The target is a protein from Roseobacteraceae that contains an AsnC/Lrp-type ligand-binding domain, a module known from bacterial transcription regulators.

Target sequence: MSTCLFIQIRCRPGTTYLVAEEIALREIHSELYSTSGDFDLLMKLYIPKGEDVGVYINDHLLDIDGIERSLTTMTFKVF

The site spans a helix (Thr16, Tyr17, Ala20, Glu21, Ala24, Leu25), the following loop (Glu27, His29) and strand residues (Ser30 to Ser34, Leu41). All structures and binding outcomes here are computational predictions, not measurements.

Starting binder, a 69-residue helical miniprotein: SLTELDVHIALINVAKDLLPEYSAQEKKEVREQAFGRVLRGWRERGIDEPEELKRLAEDVVREVAAERQ

Folding the sequences together gives this model.
Amino acid sequence: MSTCLFIQIRCRPGTTYLVAEEIALREIHSELYSTSGDFDLLMKLYIPKGEDVGVYINDHLLDIDGIERSLTTMTFKVF
Amino acid sequence: SLTELDVHIALINVAKDLLPEYSAQEKKEVREQAFGRVLRGWRERGIDEPEELKRLAEDVVREVAAERQ
Repeated sequence: MSTCLFIQIRCRPGTTYLVAEEIALREIHSELYSTSGDFDLLMKLYIPKGEDVGVYINDHLLDIDGIERSLTTMTFKVF
Repeated sequence: SLTELDVHIALINVAKDLLPEYSAQEKKEVREQAFGRVLRGWRERGIDEPEELKRLAEDVVREVAAERQ
């Protein structure tokens, strides 16, 4: 069973296009959105069953140049 | 209002949805070929609704993929 996450991403000014392109090339997202407010992008993704959420995000997302902050929201099953 | 970033993101999402069998590099190539066409259509039609931009991106991605066959 995959864990569904939403990650809000704040990018350094001028880097959002490049961050989005790198996300696309790594194929880590299910959906990607531009957003207003304190964050620039909202990403939906699924993490493989049994993976540690923090480790997965660190290994696959956080080394992308241009990311200043991220905020992860985990989801639970809906009935 | 919509921006060039929105065109880029629409193409990222649309290529993933319509071309799941393509490699990441192949999807990148499709997006690059599609970008100028989507940008022109967006500007010429005065598109300001996200759903309409997505439909334009879908149409262009399908055209580019067919041309690559």

The binder's first helix lays Leu5, His8, Ile9 and Ile12 against the site, while Asp6, Asn13 and Lys16 form hydrogen bonds. On its second helix, Ala24 and Lys28 touch target Leu25, and Lys27 and Arg31 form salt bridges with target Glu27 and Glu21, respectively. Mutations always refer to the binder. Each variant is compared with the parent, the best design so far.

Arg31→Gln gives a large predicted loss. The parent's arginine pairs with target Glu21, whereas the variant has no reliable docked position. Glutamine is shorter and neutral, so the missing salt bridge is the likely cause.

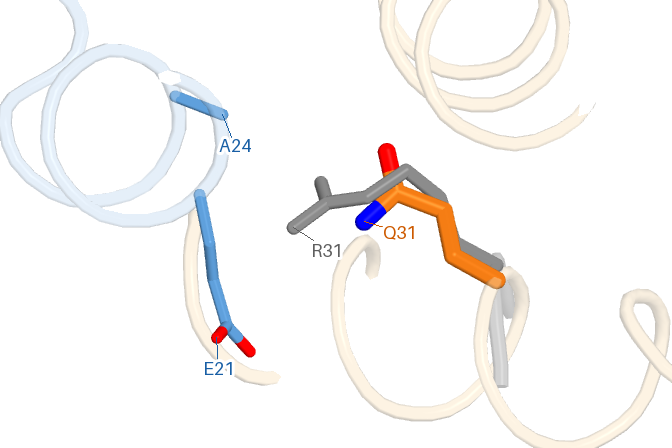
Arg31→Gln near target Glu21 and Ala24, with the old side chain gray, the new one orange and target residues blue. Each close-up shows one of several predicted models, with close polar atoms joined by dashes; the description keeps to bonds found in a majority of the models.

With Lys16→Arg/Lys28→Leu, the modelled interaction gets much weaker. Lys16 normally hydrogen-bonds to the backbone of target His29 and rests against Ser30, while Lys28 leans on target Leu25. Arginine keeps the charge and leucine might suit a nonpolar neighbor, yet no dependable complex emerges. Either mutation could be responsible.

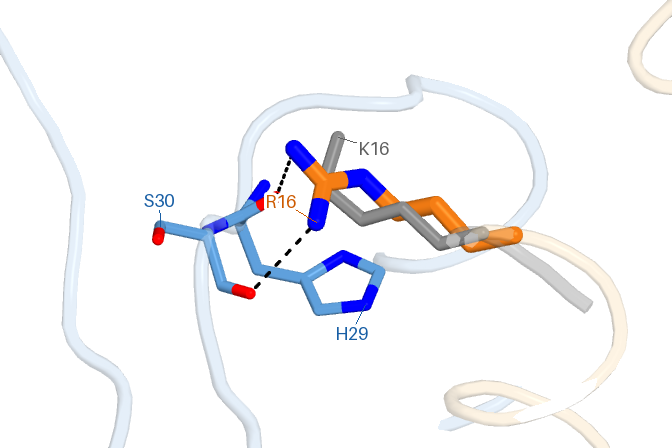
Lys16→Arg beside target His29 and Ser30.

Ile12→Val produces a predicted loss. Isoleucine, on the first helix, touches target Ala20, Ala24 and His29, but valine retains only Ala24. Alanines offer a low, nonpolar surface, and a side chain one carbon shorter apparently cannot cover it.

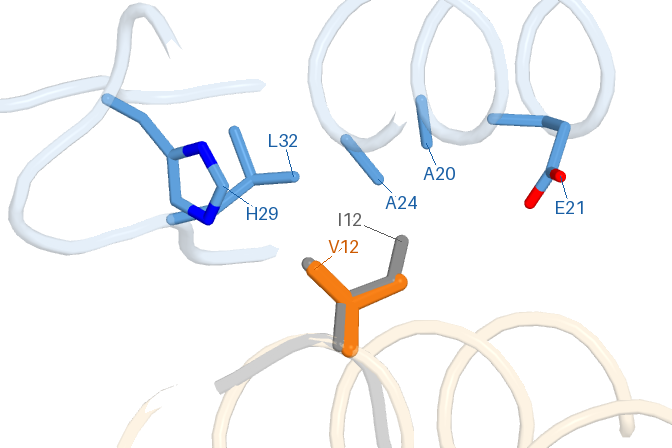
Ile12→Val among target Ala20, Glu21, Ala24, His29 and Leu32.

Ile9→Val produces a predicted gain. Valine keeps the contacts with target Leu32 and Tyr33 and gives up Ser34. Meanwhile, binder Leu5 picks up Ser34 and binder Ile12 reaches target Leu32. Less bulk here may let the helix settle more snugly against the strand. This variant becomes the parent.

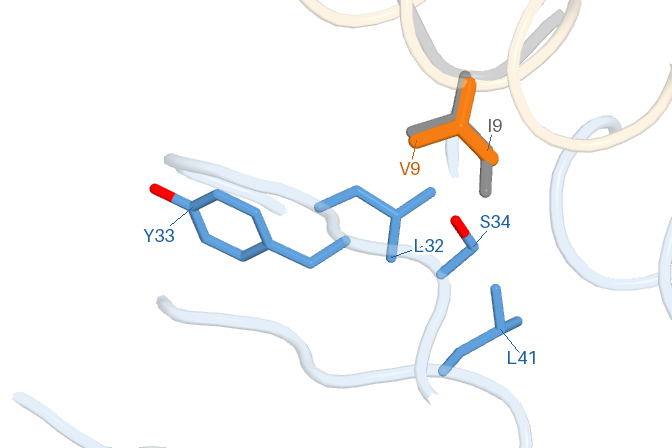
Ile9→Val facing target Leu32, Tyr33, Ser34 and Leu41.

For Leu5→Tyr/Ile12→Phe, the prediction is a large loss. Leu5 sits against target Thr16 and Ser34, and Ile12 against target Ala20, Ala24, His29 and Leu32. With aromatic rings at both positions, the binder cannot be placed with confidence. Crowding is plausible, though the two rings are not tested separately.

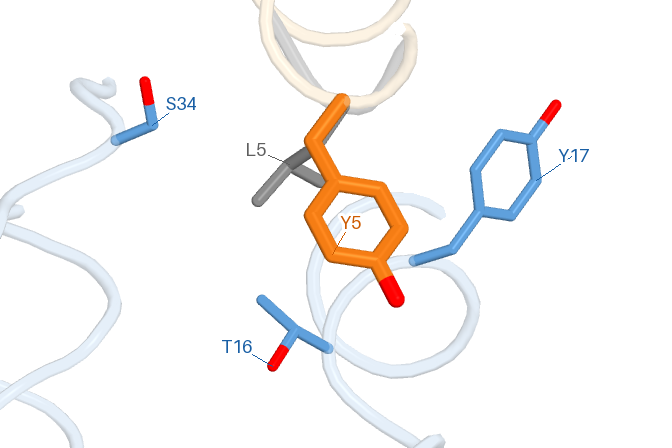
Leu5→Tyr, overlaid on the parent's pose, with target Thr16, Tyr17 and Ser34.

Lys16→Glu/Lys28→Glu makes the modelled interaction far weaker. The lysines meet target His29, Ser30 and Leu25, while the glutamate variant finds no convincing fit. Glutamate cannot donate Lys16's hydrogen bond, and two added negative charges may be repelled by a site that already carries Glu21, Glu27 and Glu31.

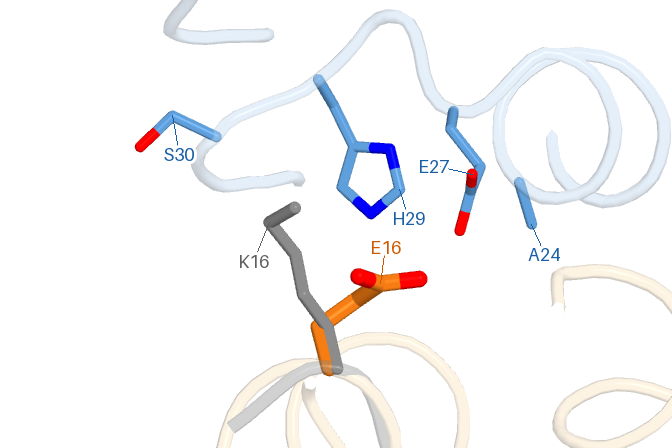
Lys16→Glu, overlaid on the parent's pose, with target Ala24, Glu27, His29 and Ser30.

A large predicted loss follows Val9→Ile/Lys16→Arg. The restored isoleucine touches target Tyr33 and Ser34 but not Leu32, and binder Ile12 loses target His29. Arg16 hydrogen-bonds to the backbone of target Ser30 as well as His29, and binder His8 gains a bond to target Glu21. Extra hydrogen bonds therefore do not guarantee a better design. Isoleucine is already the poorer choice at position 9, but the size of this drop suggests that arginine adds a cost.

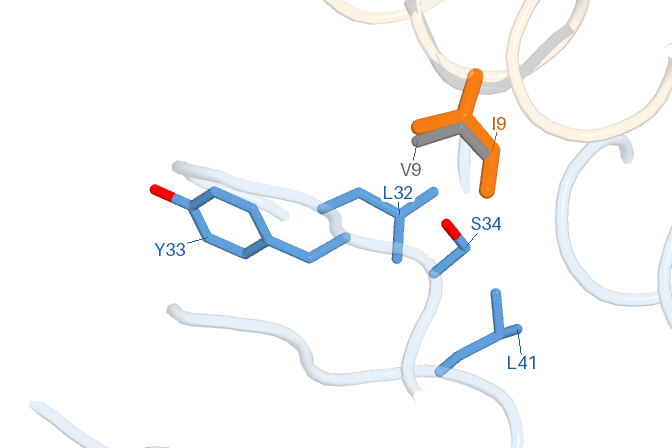
Val9→Ile against target Leu32, Tyr33, Ser34 and Leu41.

Lys16→Tyr/Phe35→Leu also comes out as a large predicted loss. Tyr16 touches target Ser30 but lacks lysine's bond to His29. On the second helix, Phe35 rests on target Tyr17 in the parent, and leucine does not hold that contact. Binder His8 also loses its backbone bond to target Tyr17 and its contact with Glu21. Both ends of the site appear to loosen.

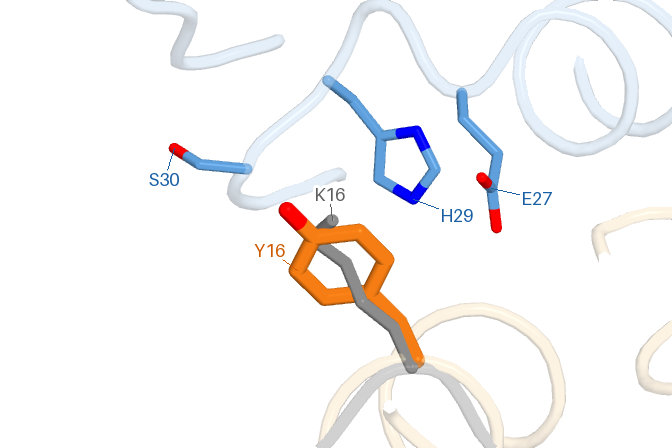
Lys16→Tyr near target Glu27, His29 and Ser30.

The modelled interaction weakens sharply with Ile12→Leu/Phe35→His. No trustworthy arrangement replaces the parent's, in which Ile12 covers the target's alanine patch and Phe35 meets target Tyr17. Leucine branches differently from isoleucine and histidine is more polar than phenylalanine, so shape, polarity or both may matter.

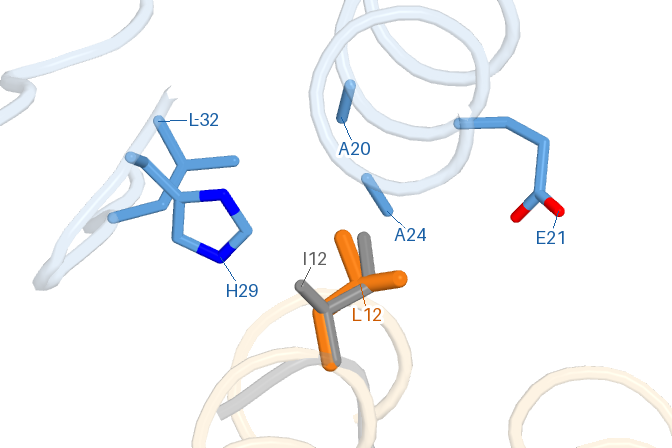
Ile12→Leu with target Ala20, Glu21, Ala24, His29 and Leu32.

Val9→Tyr/Phe35→Leu brings a large predicted loss. Valine's fit against target Leu32 and Tyr33 and phenylalanine's contact with target Tyr17 give way to an uncertain pose. Tyrosine is probably too big where valine outperforms isoleucine, although Leu35 may contribute.

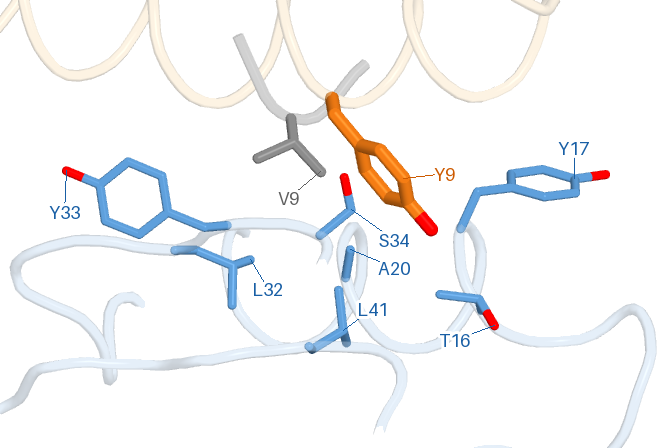
Val9→Tyr amid target Thr16, Tyr17, Ala20, Leu32, Tyr33, Ser34 and Leu41.

With Glu4→Asp/His8→Phe, the modelled interaction gets stronger. Glu4 has no lasting target contact, and Asp4 only grazes target Tyr17. Phe8 gives up histidine's hydrogen bond to the Tyr17 backbone, but keeps contact with target Tyr17 and Glu21 and adds Ala20. Binder Leu5 now touches Tyr17 and makes a backbone hydrogen bond with it, and binder Lys28 reaches target Glu21. A nonpolar ring plausibly suits this face of the target helix, though neither mutation is isolated. Both are carried into the new parent.

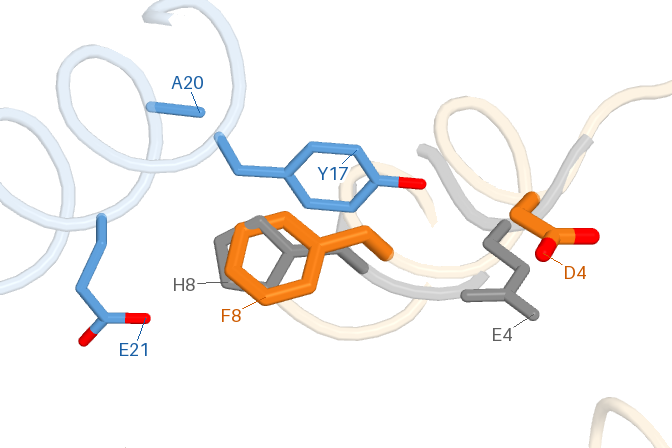
Glu4→Asp/His8→Phe beside target Tyr17, Ala20 and Glu21.

Lys16→Tyr/Ala24→Asn leads to a large predicted loss. Asn24 keeps alanine's contacts with target Leu25 and Glu27 and adds a hydrogen bond to the Leu25 backbone. Tyr16 again touches only target Ser30, without the bond to His29. Tyrosine now appears in two poor variants, which makes it a suspect, but asparagine could also be costly because it favors helices less than alanine does.

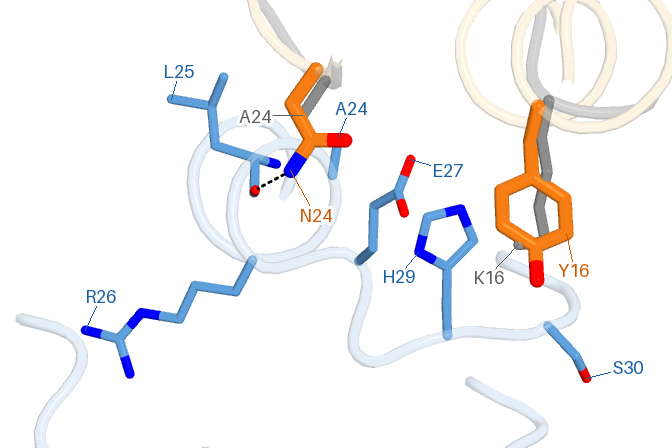
Lys16→Tyr/Ala24→Asn along target Ala24, Leu25, Arg26, Glu27, His29 and Ser30.

Under Ala24→Asn/Arg31→Met, the modelled interaction is much weaker. The parent's alanine nestles against target Leu25 and Glu27, and its arginine pairs with target Glu21, but the variant does not dock reliably. Methionine is long but uncharged. As with glutamine, losing the salt bridge could be enough, leaving asparagine's share unknown.

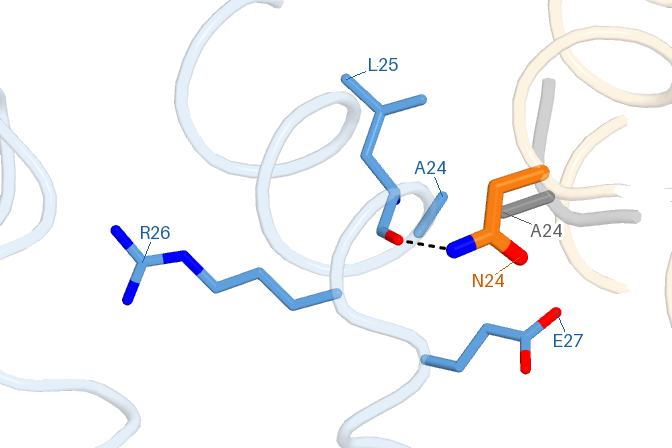
Ala24→Asn next to target Ala24, Leu25, Arg26 and Glu27.

Phe8→Val/Glu58→Arg registers a large predicted loss. Valine touches target Tyr17 but falls short of Ala20 and Glu21. The recently gained contacts of binder Leu5 with target Tyr17, and of binder Lys28 with target Glu21, also disappear. Position 58, on the third helix, has no sustained target contact in either form. Removing the ring is thus the likelier cause, although an indirect effect of Arg58 remains possible.

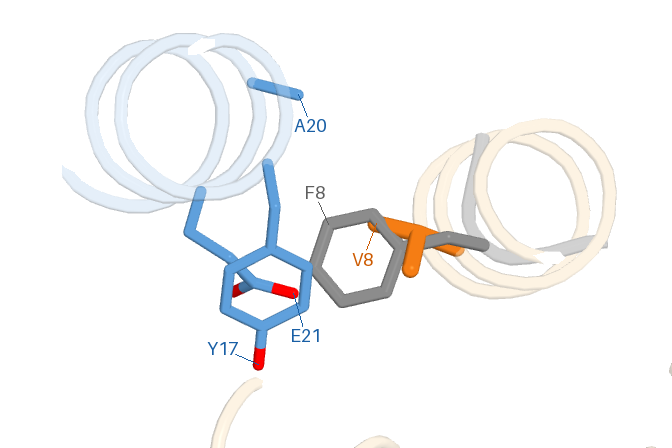
Phe8→Val opposite target Tyr17, Ala20 and Glu21.

The predicted loss for Val9→Trp/Arg31→His is large, and the binder's placement becomes uncertain. Tryptophan puts the bulkiest side chain where valine fits against target Leu32 and Tyr33. Histidine, short and mostly neutral, is a poor substitute for arginine opposite target Glu21. Earlier variants suggest that either could do the damage.

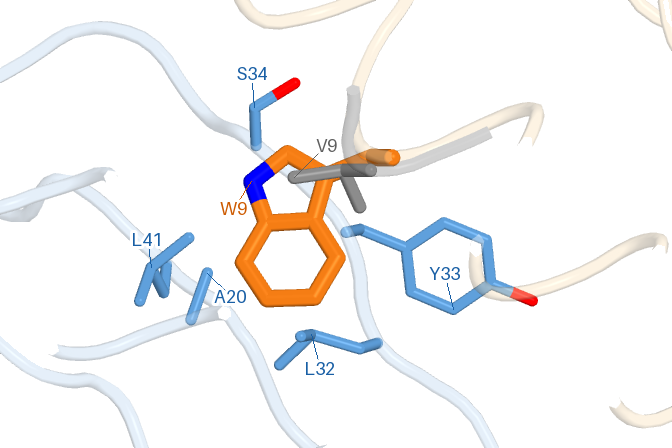
Val9→Trp, overlaid on the parent's pose, with target Ala20, Leu32, Tyr33, Ser34 and Leu41.

Leu5→Ile makes the modelled interaction weaker. Isoleucine still touches target Thr16 and Tyr17, but loses Ser34 and the backbone hydrogen bond with Tyr17. Binder Val9 picks up Ser34, evidently without compensating. The two side chains are the same size, so branching closer to the backbone probably spoils the fit.

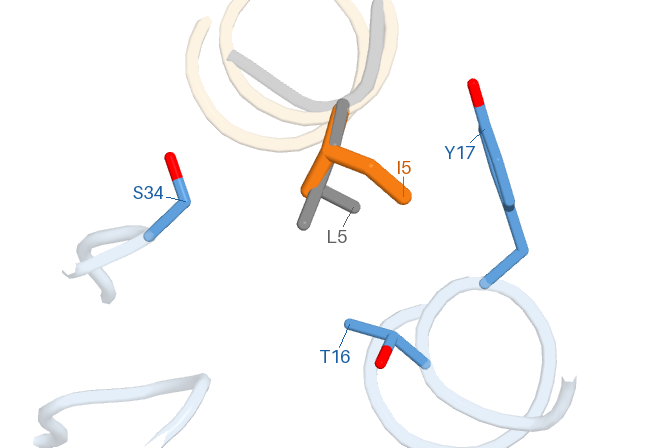
Leu5→Ile near target Thr16, Tyr17 and Ser34.

Asp6→Lys results in a predicted loss. Aspartate hydrogen-bonds to target Ser34, which lysine merely brushes. A short side chain that accepts hydrogen bonds seems better matched to this serine than a long, flexible, positive one.

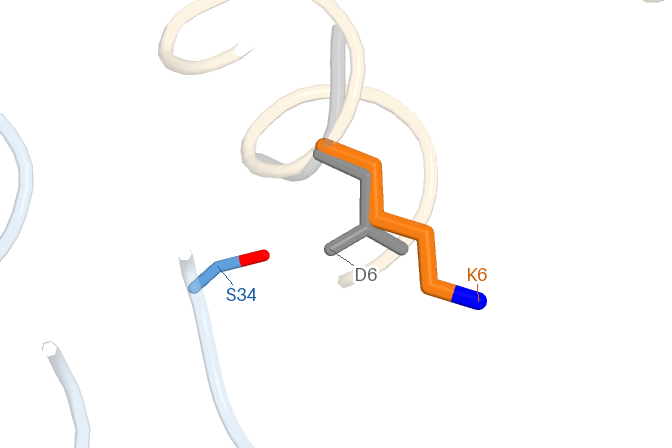
Asp6→Lys beside target Ser34.

Asn13→Gln/Lys16→His results in a predicted gain. Asparagine hydrogen-bonds to the backbone of target Leu32. The longer glutamine keeps that bond, adds another to the Ser30 backbone and lies against target Glu31. His16 loses lysine's bond and only skims target His29 and Ser30. Elsewhere, binder Val9 gains target Ser34 and binder Ile12 loses target His29. Glutamine's wider hold on the strand may make Lys16's bond dispensable, but the two mutations are tested only together. Both are kept.

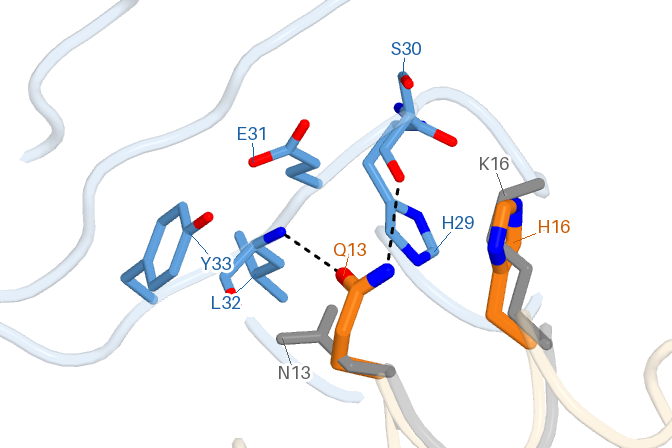
Asn13→Gln/Lys16→His along target His29, Ser30, Glu31, Leu32 and Tyr33.

That variant is the best overall. It carries Glu4→Asp/His8→Phe/Ile9→Val/Asn13→Gln/Lys16→His, has a confidently modelled interface and shows a large predicted gain over the starting design.

Final binder: SLTDLDVFVALIQVAHDLLPEYSAQEKKEVREQAFGRVLRGWRERGIDEPEELKRLAEDVVREVAAERQ

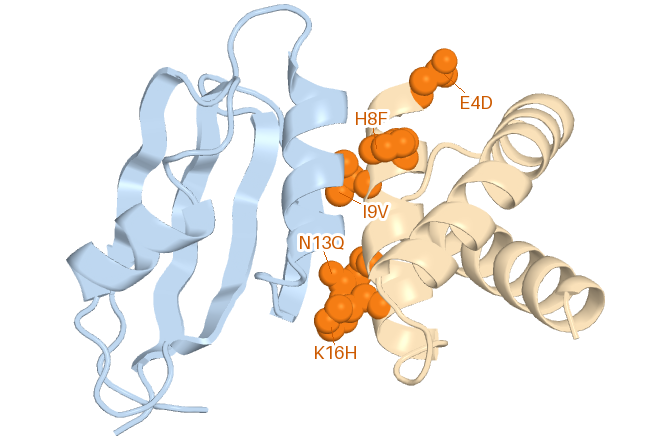
The final complex, with the target pale blue, the binder pale orange and side chains that differ from the start as orange spheres.

Against this target, the predictions favor a first helix with closely fitted nonpolar side chains. That means leucine at 5 against target Thr16, Tyr17 and Ser34, phenylalanine at 8 over Tyr17, Ala20 and Glu21, small valine at 9 against Leu32 to Ser34, and isoleucine at 12 over Ala20, Ala24 and Leu32. Polar residues flank this core, with aspartate at 6 bonding to target Ser34 and glutamine at 13, in a design with histidine at 16, bonding to the strand backbone. On the second helix, they favor Arg31 opposite target Glu21. Binder Ala24, Lys27 and Lys28 complete the interface, though none is tested alone.

The predictions argue against replacing Arg31 with a neutral residue, enlarging position 9, shortening position 12, and placing isoleucine at 5 or lysine at 6. Evidence from paired mutations also cautions against aromatic rings at 5 and 12, valine at 8, arginine or tyrosine at 16, glutamates at 16 and 28, asparagine at 24, and replacing Phe35.